The surface our binder covers is a patchwork of helix and loop. The helices offer a histidine and a stretch of mixed greasy and polar side chains, while the loops add prolines, a tyrosine and an aspartate. This surface belongs to a leucine rich repeat variant from Alloscardovia, of which our sequence may be just one domain.

Here is the target: MAETESLSAEYEFLRHTEDAAELSKRCHTPLPDASDAAAFSRATALLEAVAGNMHTPLEDRIFLAQTMPYPNILVKLSTDPEASVREAVAANTDSKDWLVGRLTKDSDDNVRAKALMNPVTTWRMRMEGAQDSRTPASVLAHLGALGTEEDSKSPAVLAAMVRRAVAQNPNVDDETLRVLVADNVPDVAVAARETQQARG

And here is the starting binder, a nanobody of 116 residues: EVQLVESGGGQVETGGSLRLSCQASGSISSIRFMAWFRQRPGKEREFVATITSNDDLTTYGSSVKGRFTISRDNAKSTVYLQMNSLKPEDTAVYYCYALLRFGNSWGQGTQVTVSS

Computed backbone of the complex, before any changes:
């Protein structure tokens, strides 16, 4: 855009245009230097409008969701009708914890899985995911390993609470349970043994 | 804090191939993606290809898709652009670009000239 337009006028144009080629071009236009704060702020605002426009090709919306660290853009993409876009937001490690926390409740199984496995996800959301009967076995295996790695920086009590909830989840697989029976926290090991016994 | 150095440019006949390299140094862990852009004579700088840091997701501009391939060698902190089936309209200065968490970085550019 060589001519100067007001931000609000250009924003409205971009959020309504049906020109997919122009929208795609905008997704790949380099951002101004961050030292030019006004130009940078304008560019990220306009890119938000592009991200929120459904005429922006799906591949380009996924690209933005995977690569952008800017909350205004990621918030727009987090409500995209295509699960693959929301999944990319849920996997993005620059997504804010409150945004990823919302995505742990998404309607799509893959979006919830990516959100629960994101390192920025809060321990409260991990706990709720570990208790959720929809959480698949692969995600439970991930949650059930938290805090067990050498030199873990995880808070030991919170991580053990999540592992205990995993041991009690009906979807936990037998391999994860077998590992949890040997857990160094007795409450986790007991919960895992009880689940094994209940399965018969 | 991230420096990008391109190499591999030069002159080539139509139908030929070239491989561009871009080596990153400095705070390379801050890189979100690396990309190639080009500026053809009398034109605005345009997108060529991108590769993301974590998943190696690649995206190409429509004029180069199928002919150019972007790849990465993490051991050398280097991104490559393999350019095949070159055409005179590919003549341009090619720039390496990195988006960082806060900011971006450009290389100085390398000239590619495709003769008929």
């Amino acid at each position: 855009m060589a001519e100067t337009e007001s931000l609000s006028a250009e924003y409205e144009f971009l959020r309504h245009t049906e020109d997919a080629a122009e929208l795609s071009k905008r997704c790949h236009t380099p951002l101004p230097d961050a030292s030019d704060a006004a130009a940078f702020s304008r560019a990220t605002a306009l890119l938000e409008a592009v991200a929120g426009n459904m005429h922006t090709p799906l591949e380009d919306r996924i690209f933005l969701a995977q690569t952008m660290p800017y909350p205004n853009i990621l918030v727009k993409l987090s409500t995209d009708p295509e699960a693959s876009v929301r999944e990319a937001v849920a996997a993005n490690t620059d997504s804010k914890d409150w945004l990823v926390g919302r995505l742990t409740k998404d309607s799509d199984d893959n979006v919830r899985a990516k959100a629960l496995m994101n390192p920025v996800t809060t321990w409260r959301m991990r706990m709720e995911g570990a208790q959720d009967s929809r959480t698949p076995a692969s995600v439970l295996a991930h949650l059930g390993a938290l805090g067990t790695e050498e030199d873990s920086k995880s808070p030991a009590v919170l991580a053990a609470m999540v592992r205990r909830a995993v041991a009690q989840n009906p979807n936990v697989d037998d391999e994860t349970l077998r590992v949890l029976v040997a857990d160094n926290v007795p409450d986790v090991a007991v919960a895992a043994r009880e689940t094994q016994q209940a399965r018969g | 804090e991230v420096q990008l150095v391109e190499s591999g440019g030069g002159q080539v006949e139509t139908g030929g191939s070239l491989r561009l390299s871009c080596q990153a140094s400095g705070s390379i862990s801050s890189i979100r993606f690396m990309a190639w852009f080009r500026q053809r004579p009398g034109k605005e700088r345009e997108f060529v290809a991108t590769i993301t840091s974590n998943d190696d997701l690649t995206t190409y501009g429509s004029s180069v898709k199928g002919r150019f391939t972007i790849s990465r060698d993490n051991a050398k902190s280097t991104v490559y652009l393999q350019m095949n089936s070159l055409k005179p309209e590919d003549t341009a200065v090619y720039y390496c670009y990195a988006l960082l968490r806060f900011g971006n970085s450009w290389g100085q550019g390398t000239q590619v000239t495709v003769s008929s």

Every structure and outcome I describe is computed, and none comes from a binding experiment. Residues are numbered sequentially along each chain, with no antibody numbering scheme.

At the outset, the binder's framework meets the target's His28 and Pro30, while CDR1 and CDR2 cover the helix bearing Phe63, Gln66 and Thr67. CDR1 and CDR3 both reach the target's Asp94. At each step, a script makes one or two swaps in the parent sequence, meaning the best design so far, and we compare the result with that parent.

We begin with T52N in CDR2, where the binder's threonine only grazes the target's Gln66 and Thr67. The variant ranks far lower, and no reliable binding pose emerges. So light a contact hardly explains this, though the compact, branched threonine may help shape the loop.

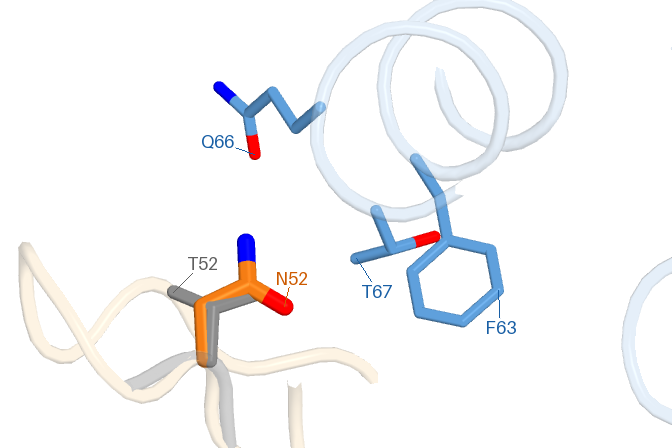
T52N, laid onto the parent's pose near the target's Phe63, Gln66 and Thr67, with the old side chain gray, the new one orange and target residues blue. In every panel, a dashed line is a polar contact in that particular model; some don't hold up in repeat predictions, and the text doesn't count them.

Next comes R32E in CDR1. The binder's Arg32 hydrogen bonds to the target's Asn92 and forms a salt bridge with Asp94. Predicted affinity is far lower, and the binder cannot be placed with confidence. Reversing the charge probably turns attraction to Asp94 into repulsion.

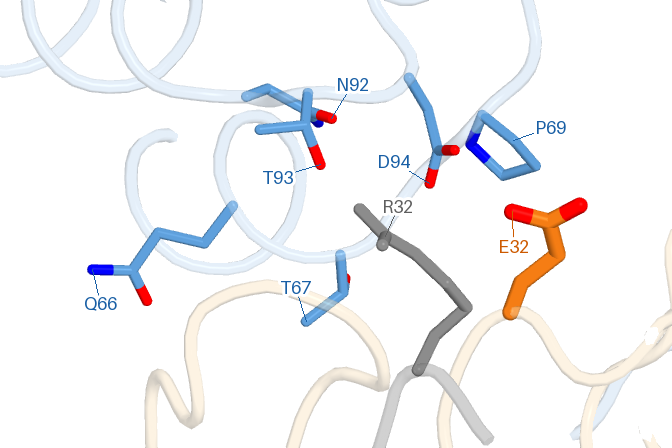
R32E beside the target's Asn92, Thr93 and Asp94.

Now take R32Q with G103D. The same arginine, partner to Asn92 and Asp94, becomes neutral, and a CDR3 glycine that brushes the target's Ala34 becomes acidic. The modelled interface deteriorates sharply, leaving no trustworthy pose. Glutamine cannot form a salt bridge, but losing a flexible glycine could also contribute.

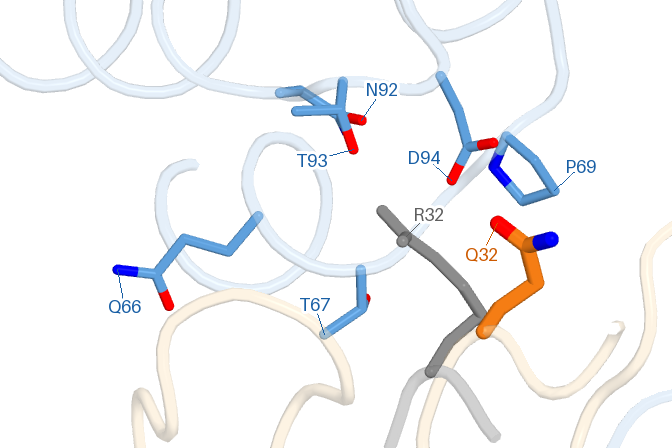
R32Q with the target's Thr67, Asn92 and Asp94.

The following step pairs L57F with F102Y. In CDR2, Leu57 rests against the target's Gln66; in CDR3, Phe102 has no lasting contact. This design ranks higher and becomes the parent sequence. Phe57 spreads across the target's Ile62, Phe63 and Gln66, while Tyr102 just reaches Ala34. A broad ring plausibly covers this greasy helix face better, although the swaps arrive together and we cannot yet separate them.

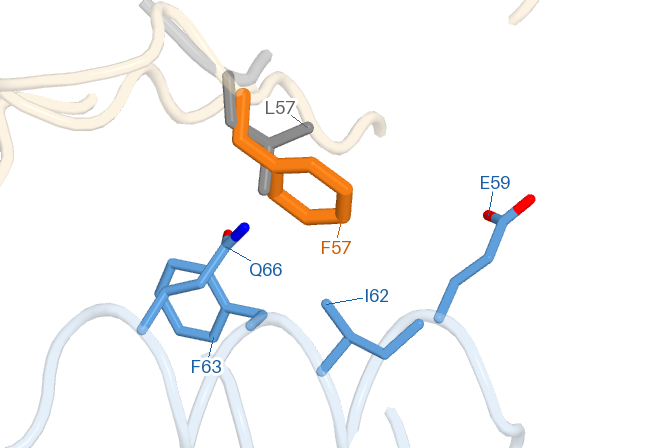
L57F by the target's Glu59, Ile62, Phe63 and Gln66.

Then we have F57I and R101M. Phe57 makes the helix contacts we just saw, and Arg101, in CDR3, lies against the target's Pro69 and pairs with Asp94. Predicted affinity is lower. Ile57 holds only Gln66, and Met101 keeps Pro69 and gains a backbone hydrogen bond to Tyr70, but has no salt bridge. The binder's Phe33 also loses Phe63, and its Thr52 loses Thr67. Thinner packing, the missing charge or both could be responsible.

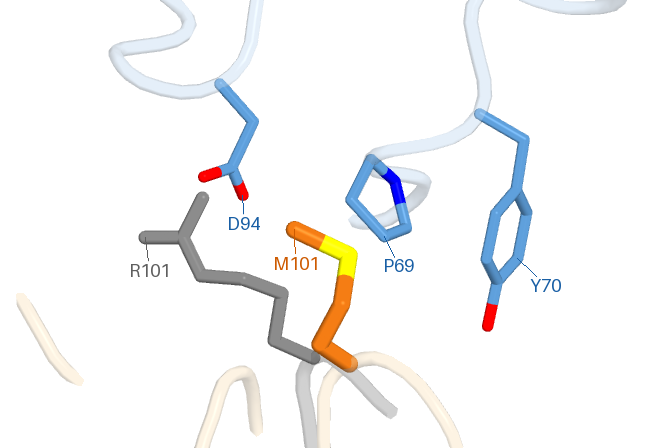
R101M near the target's Pro69, Tyr70 and Asp94.

Consider Y97F with L100Q, both in CDR3. Tyr97 sits against the target's Pro30, and Leu100 skims Tyr70. The pair ranks far below the parent. Yet Phe97 still meets Pro30, Gln100 gives up only a faint contact, and the binder's Arg101 gains a backbone hydrogen bond to Tyr70. The contacts do not account for a drop this large.

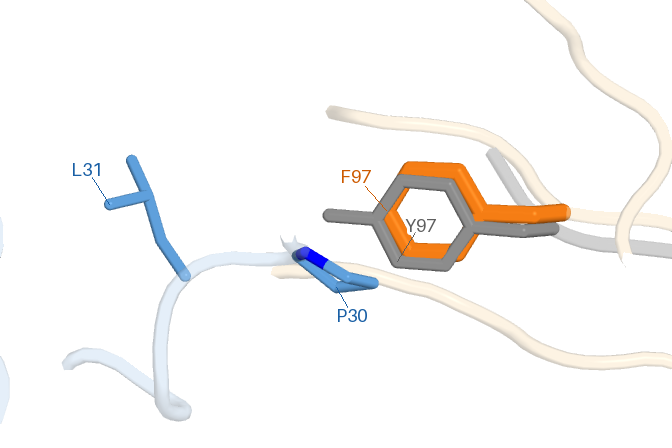
Y97F next to the target's Pro30 and Leu31.

Now F57L, by itself, replaces the ring lying over the target's Ile62, Phe63 and Gln66. The modelled interface deteriorates, with leucine reaching only Gln66. Because Tyr102 stays in place, this isolates the benefit of Phe57, which probably comes from covering more of the helix.

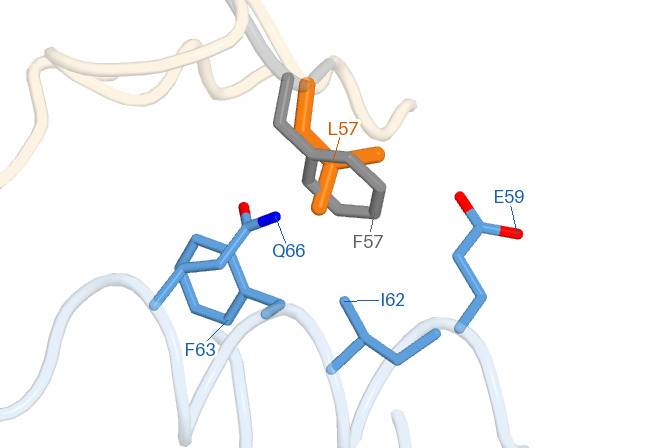
F57L alongside the target's Ile62, Phe63 and Gln66.

Our next swaps are R32P and Y102D. In this parent, Arg32 bridges to the target's Asp94, and Tyr102 lightly touches Ala34. Predicted affinity is much lower, and no dependable pose is found. Proline removes the positive charge and constrains the backbone, while aspartate replaces a ring with a negative charge. Either might disrupt the fit.

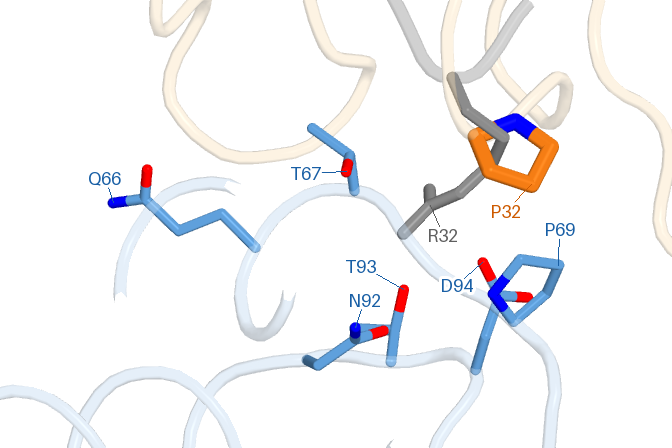
R32P with the target's Pro69, Asn92 and Asp94.

With F57E and R101Y, we again change the ring on the target's Ile62, Phe63 and Gln66, and the arginine on Pro69 and Asp94. The variant ranks lower. Glu57 retains only Gln66, and Tyr101 meets Pro69 and makes a backbone hydrogen bond to Tyr70. Elsewhere in the binder, Thr59 shifts from His28 to Phe63, Phe33 loses Phe63, and Thr52 loses Thr67. An acid seems ill suited to this greasy patch, and the lost salt bridge may add to the cost.

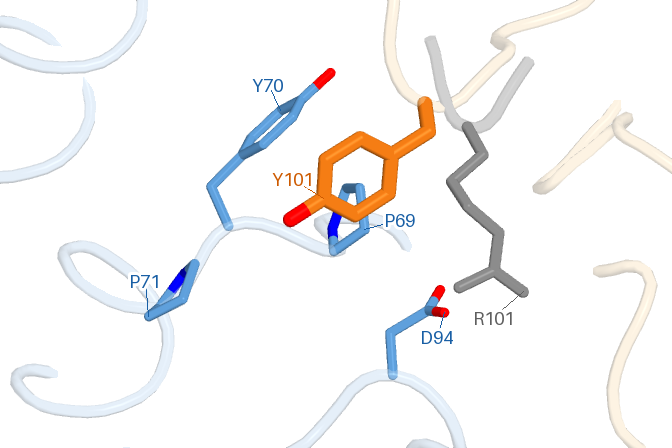
R101Y among the target's Pro69, Tyr70, Pro71 and Asp94.

Back in CDR1, we try R32Y and F33Y. Arg32 pairs with the target's Asp94, and Phe33 leans on Phe63 and Thr67. Here the modelled interface deteriorates. Tyr32 lies against Pro69 and Asp94, while Tyr33 keeps only Thr67. Packing may partly replace the salt bridge, and the extra hydroxyl at 33 may fit awkwardly, but neither effect is isolated.

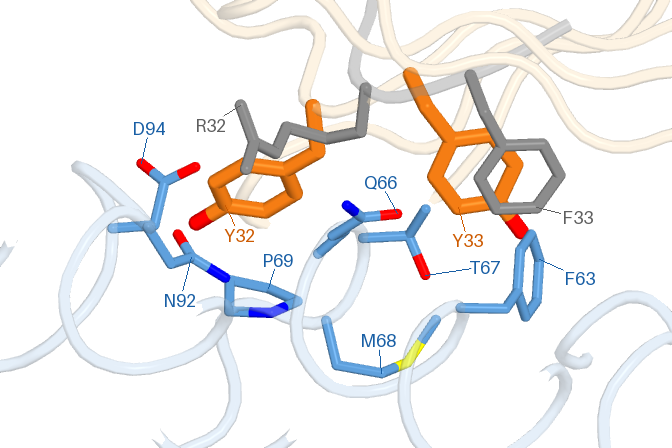
R32Y and F33Y facing the target's Phe63, Thr67, Pro69 and Asp94.

Now for R32K with N54I. Arg32 has its salt bridge to the target's Asp94, and Asn54, in CDR2, has no consistent partner. Predicted affinity is higher, so both swaps enter the parent sequence. Lys32 preserves the bridge and also rests on Thr67. Ile54 grazes Gln66, and the binder's Thr52 gains a hydrogen bond to that same glutamine. Keeping the charge while fitting the helix more closely is a plausible explanation, with the credit belonging to the pair.

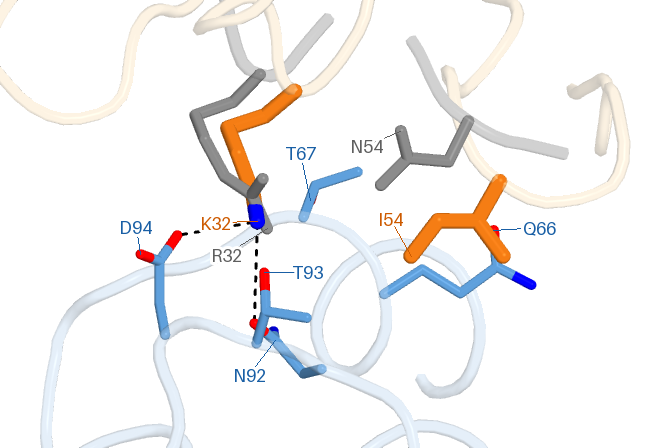
R32K and N54I with the target's Gln66, Thr67 and Asp94.

From this parent we make F57L and Y97Q. Phe57 now spans the target's Glu59, Ile62, Phe63 and Gln66, and Tyr97 lies on Pro30. The result ranks lower. Leu57 keeps the helix contacts apart from Glu59, and Gln97 scarcely reaches Pro30. Aromatic rings often stack well on proline, so both swaps may sacrifice useful packing.

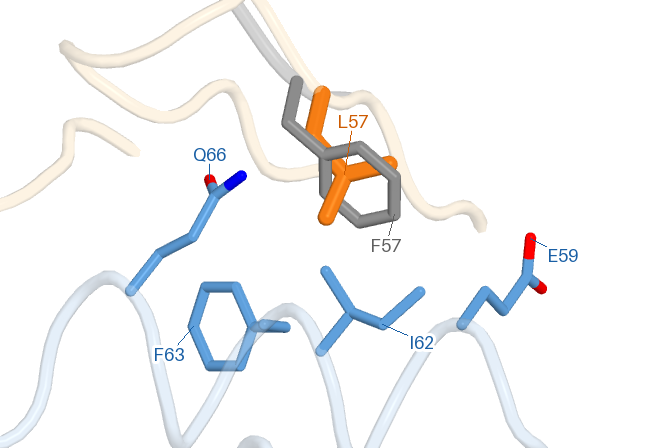
F57L near the target's Glu59, Ile62, Phe63 and Gln66.

Next are T50M and T52V in CDR2. Both threonines contact the target's Phe63, and Thr52 also touches Thr67 and hydrogen bonds to Gln66. The modelled interface deteriorates severely, and the binder's placement becomes uncertain. Methionine may crowd the helix, and valine lacks the hydroxyl for that hydrogen bond. Together with T52N, this suggests that position 52 may need both threonine's shape and its polarity.

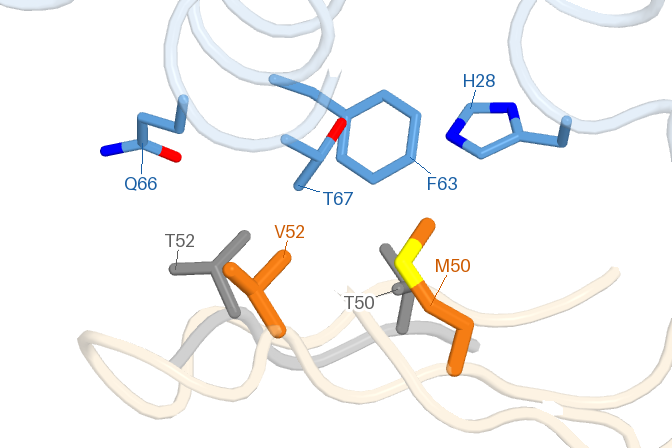
T50M and T52V by the target's His28, Phe63, Gln66 and Thr67.

We turn to F33S, which removes the CDR1 ring resting on the target's Phe63 and Thr67. The modelled interface improves, and Ser33 is carried forward. Serine makes only glancing contact with those residues, and the binder's Phe57 loses Phe63. But in CDR3, Leu99 now meets Thr67 and Tyr102 meets Pro69. Perhaps the bulky ring was holding CDR3 away from the target, which would also fit the poorer showing of the design with Tyr33.

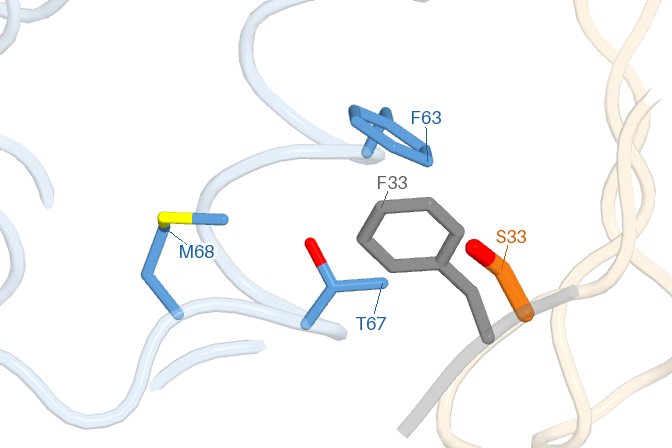
F33S beside the target's Phe63, Thr67 and Met68.

The swap N104Q lengthens a CDR3 side chain that brushes the target's Pro30 and Leu31. Predicted affinity is essentially unchanged, and the parent stays. Gln104 does hydrogen bond to the backbone of Leu31, but that bond may simply replace one made with water.

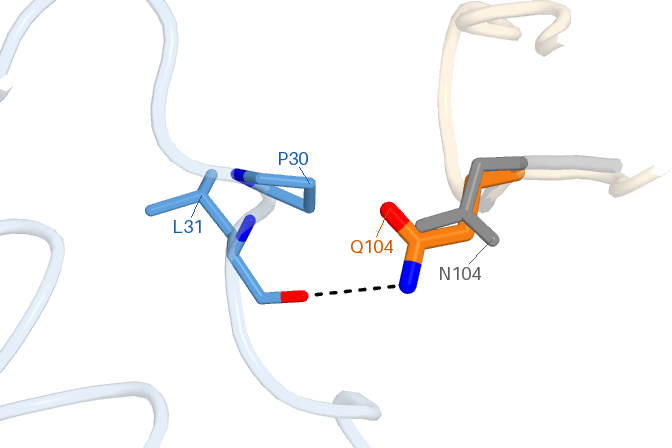
N104Q with the target's Pro30 and Leu31.

Then D56G removes a CDR2 side chain that has no persistent contact with the target. It ranks about level with the parent, which we keep. Glycine finds no partner either, so this position seems to contribute little directly.

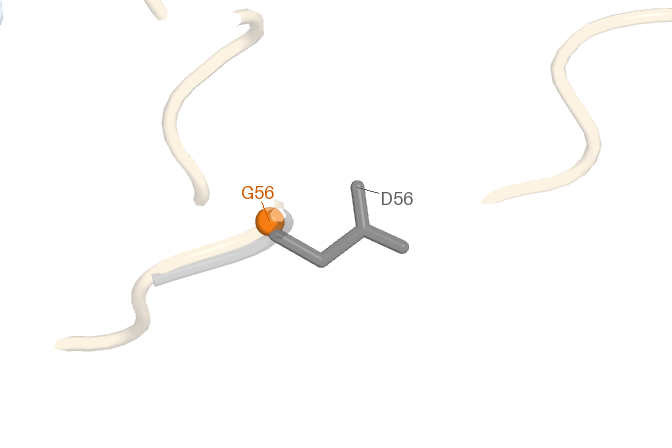
D56G, with no target residue near enough to be drawn.

The best design overall therefore carries R32K, F33S, N54I, L57F and F102Y. It ranks far higher than the start, and its interface is predicted with confidence.

Its sequence reads: EVQLVESGGGQVETGGSLRLSCQASGSISSIKSMAWFRQRPGKEREFVATITSIDDFTTYGSSVKGRFTISRDNAKSTVYLQMNSLKPEDTAVYYCYALLRYGNSWGQGTQVTVSS

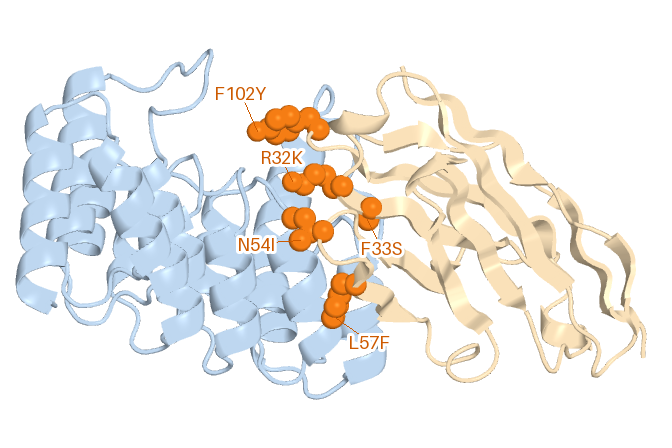
The final complex, with the target pale blue, the binder pale orange and side chains that differ from the start as orange spheres.

So what does this target want from a binder? At its Asp94, the predictions favor positive charge, supplied by the binder's Lys32 and Arg101. The evidence is strongest at 32, since Arg101 was only ever changed alongside position 57.

Along the target's helix, they favor an aromatic ring at binder position 57, which ends up on Glu59 and Ile62, and keeping the small threonines at 50 and 52 against Phe63, with Thr52 hydrogen bonding to Gln66. A small residue at 33 appears to make room for Leu99 on the target's Thr67 and Tyr102 on Pro69 and Tyr70. Ile54 on Gln66 and a salt bridge from the binder's Lys65 to Glu59 add further contacts, though neither was tested alone.

Around the target's His28 and Pro30, the model places aromatic side chains: the binder's Phe47 on the histidine, and Phe37, Tyr97 and Trp106 on the proline. Of these, only Tyr97 was varied, and always with another swap.

The predictions argue against acidic or neutral residues at binder position 32, bulk at 33, smaller or acidic side chains at 57, and replacing Thr52. They also counsel caution with the Tyr97 and Leu100 pair, where modest changes in contact came with a large fall in predicted affinity.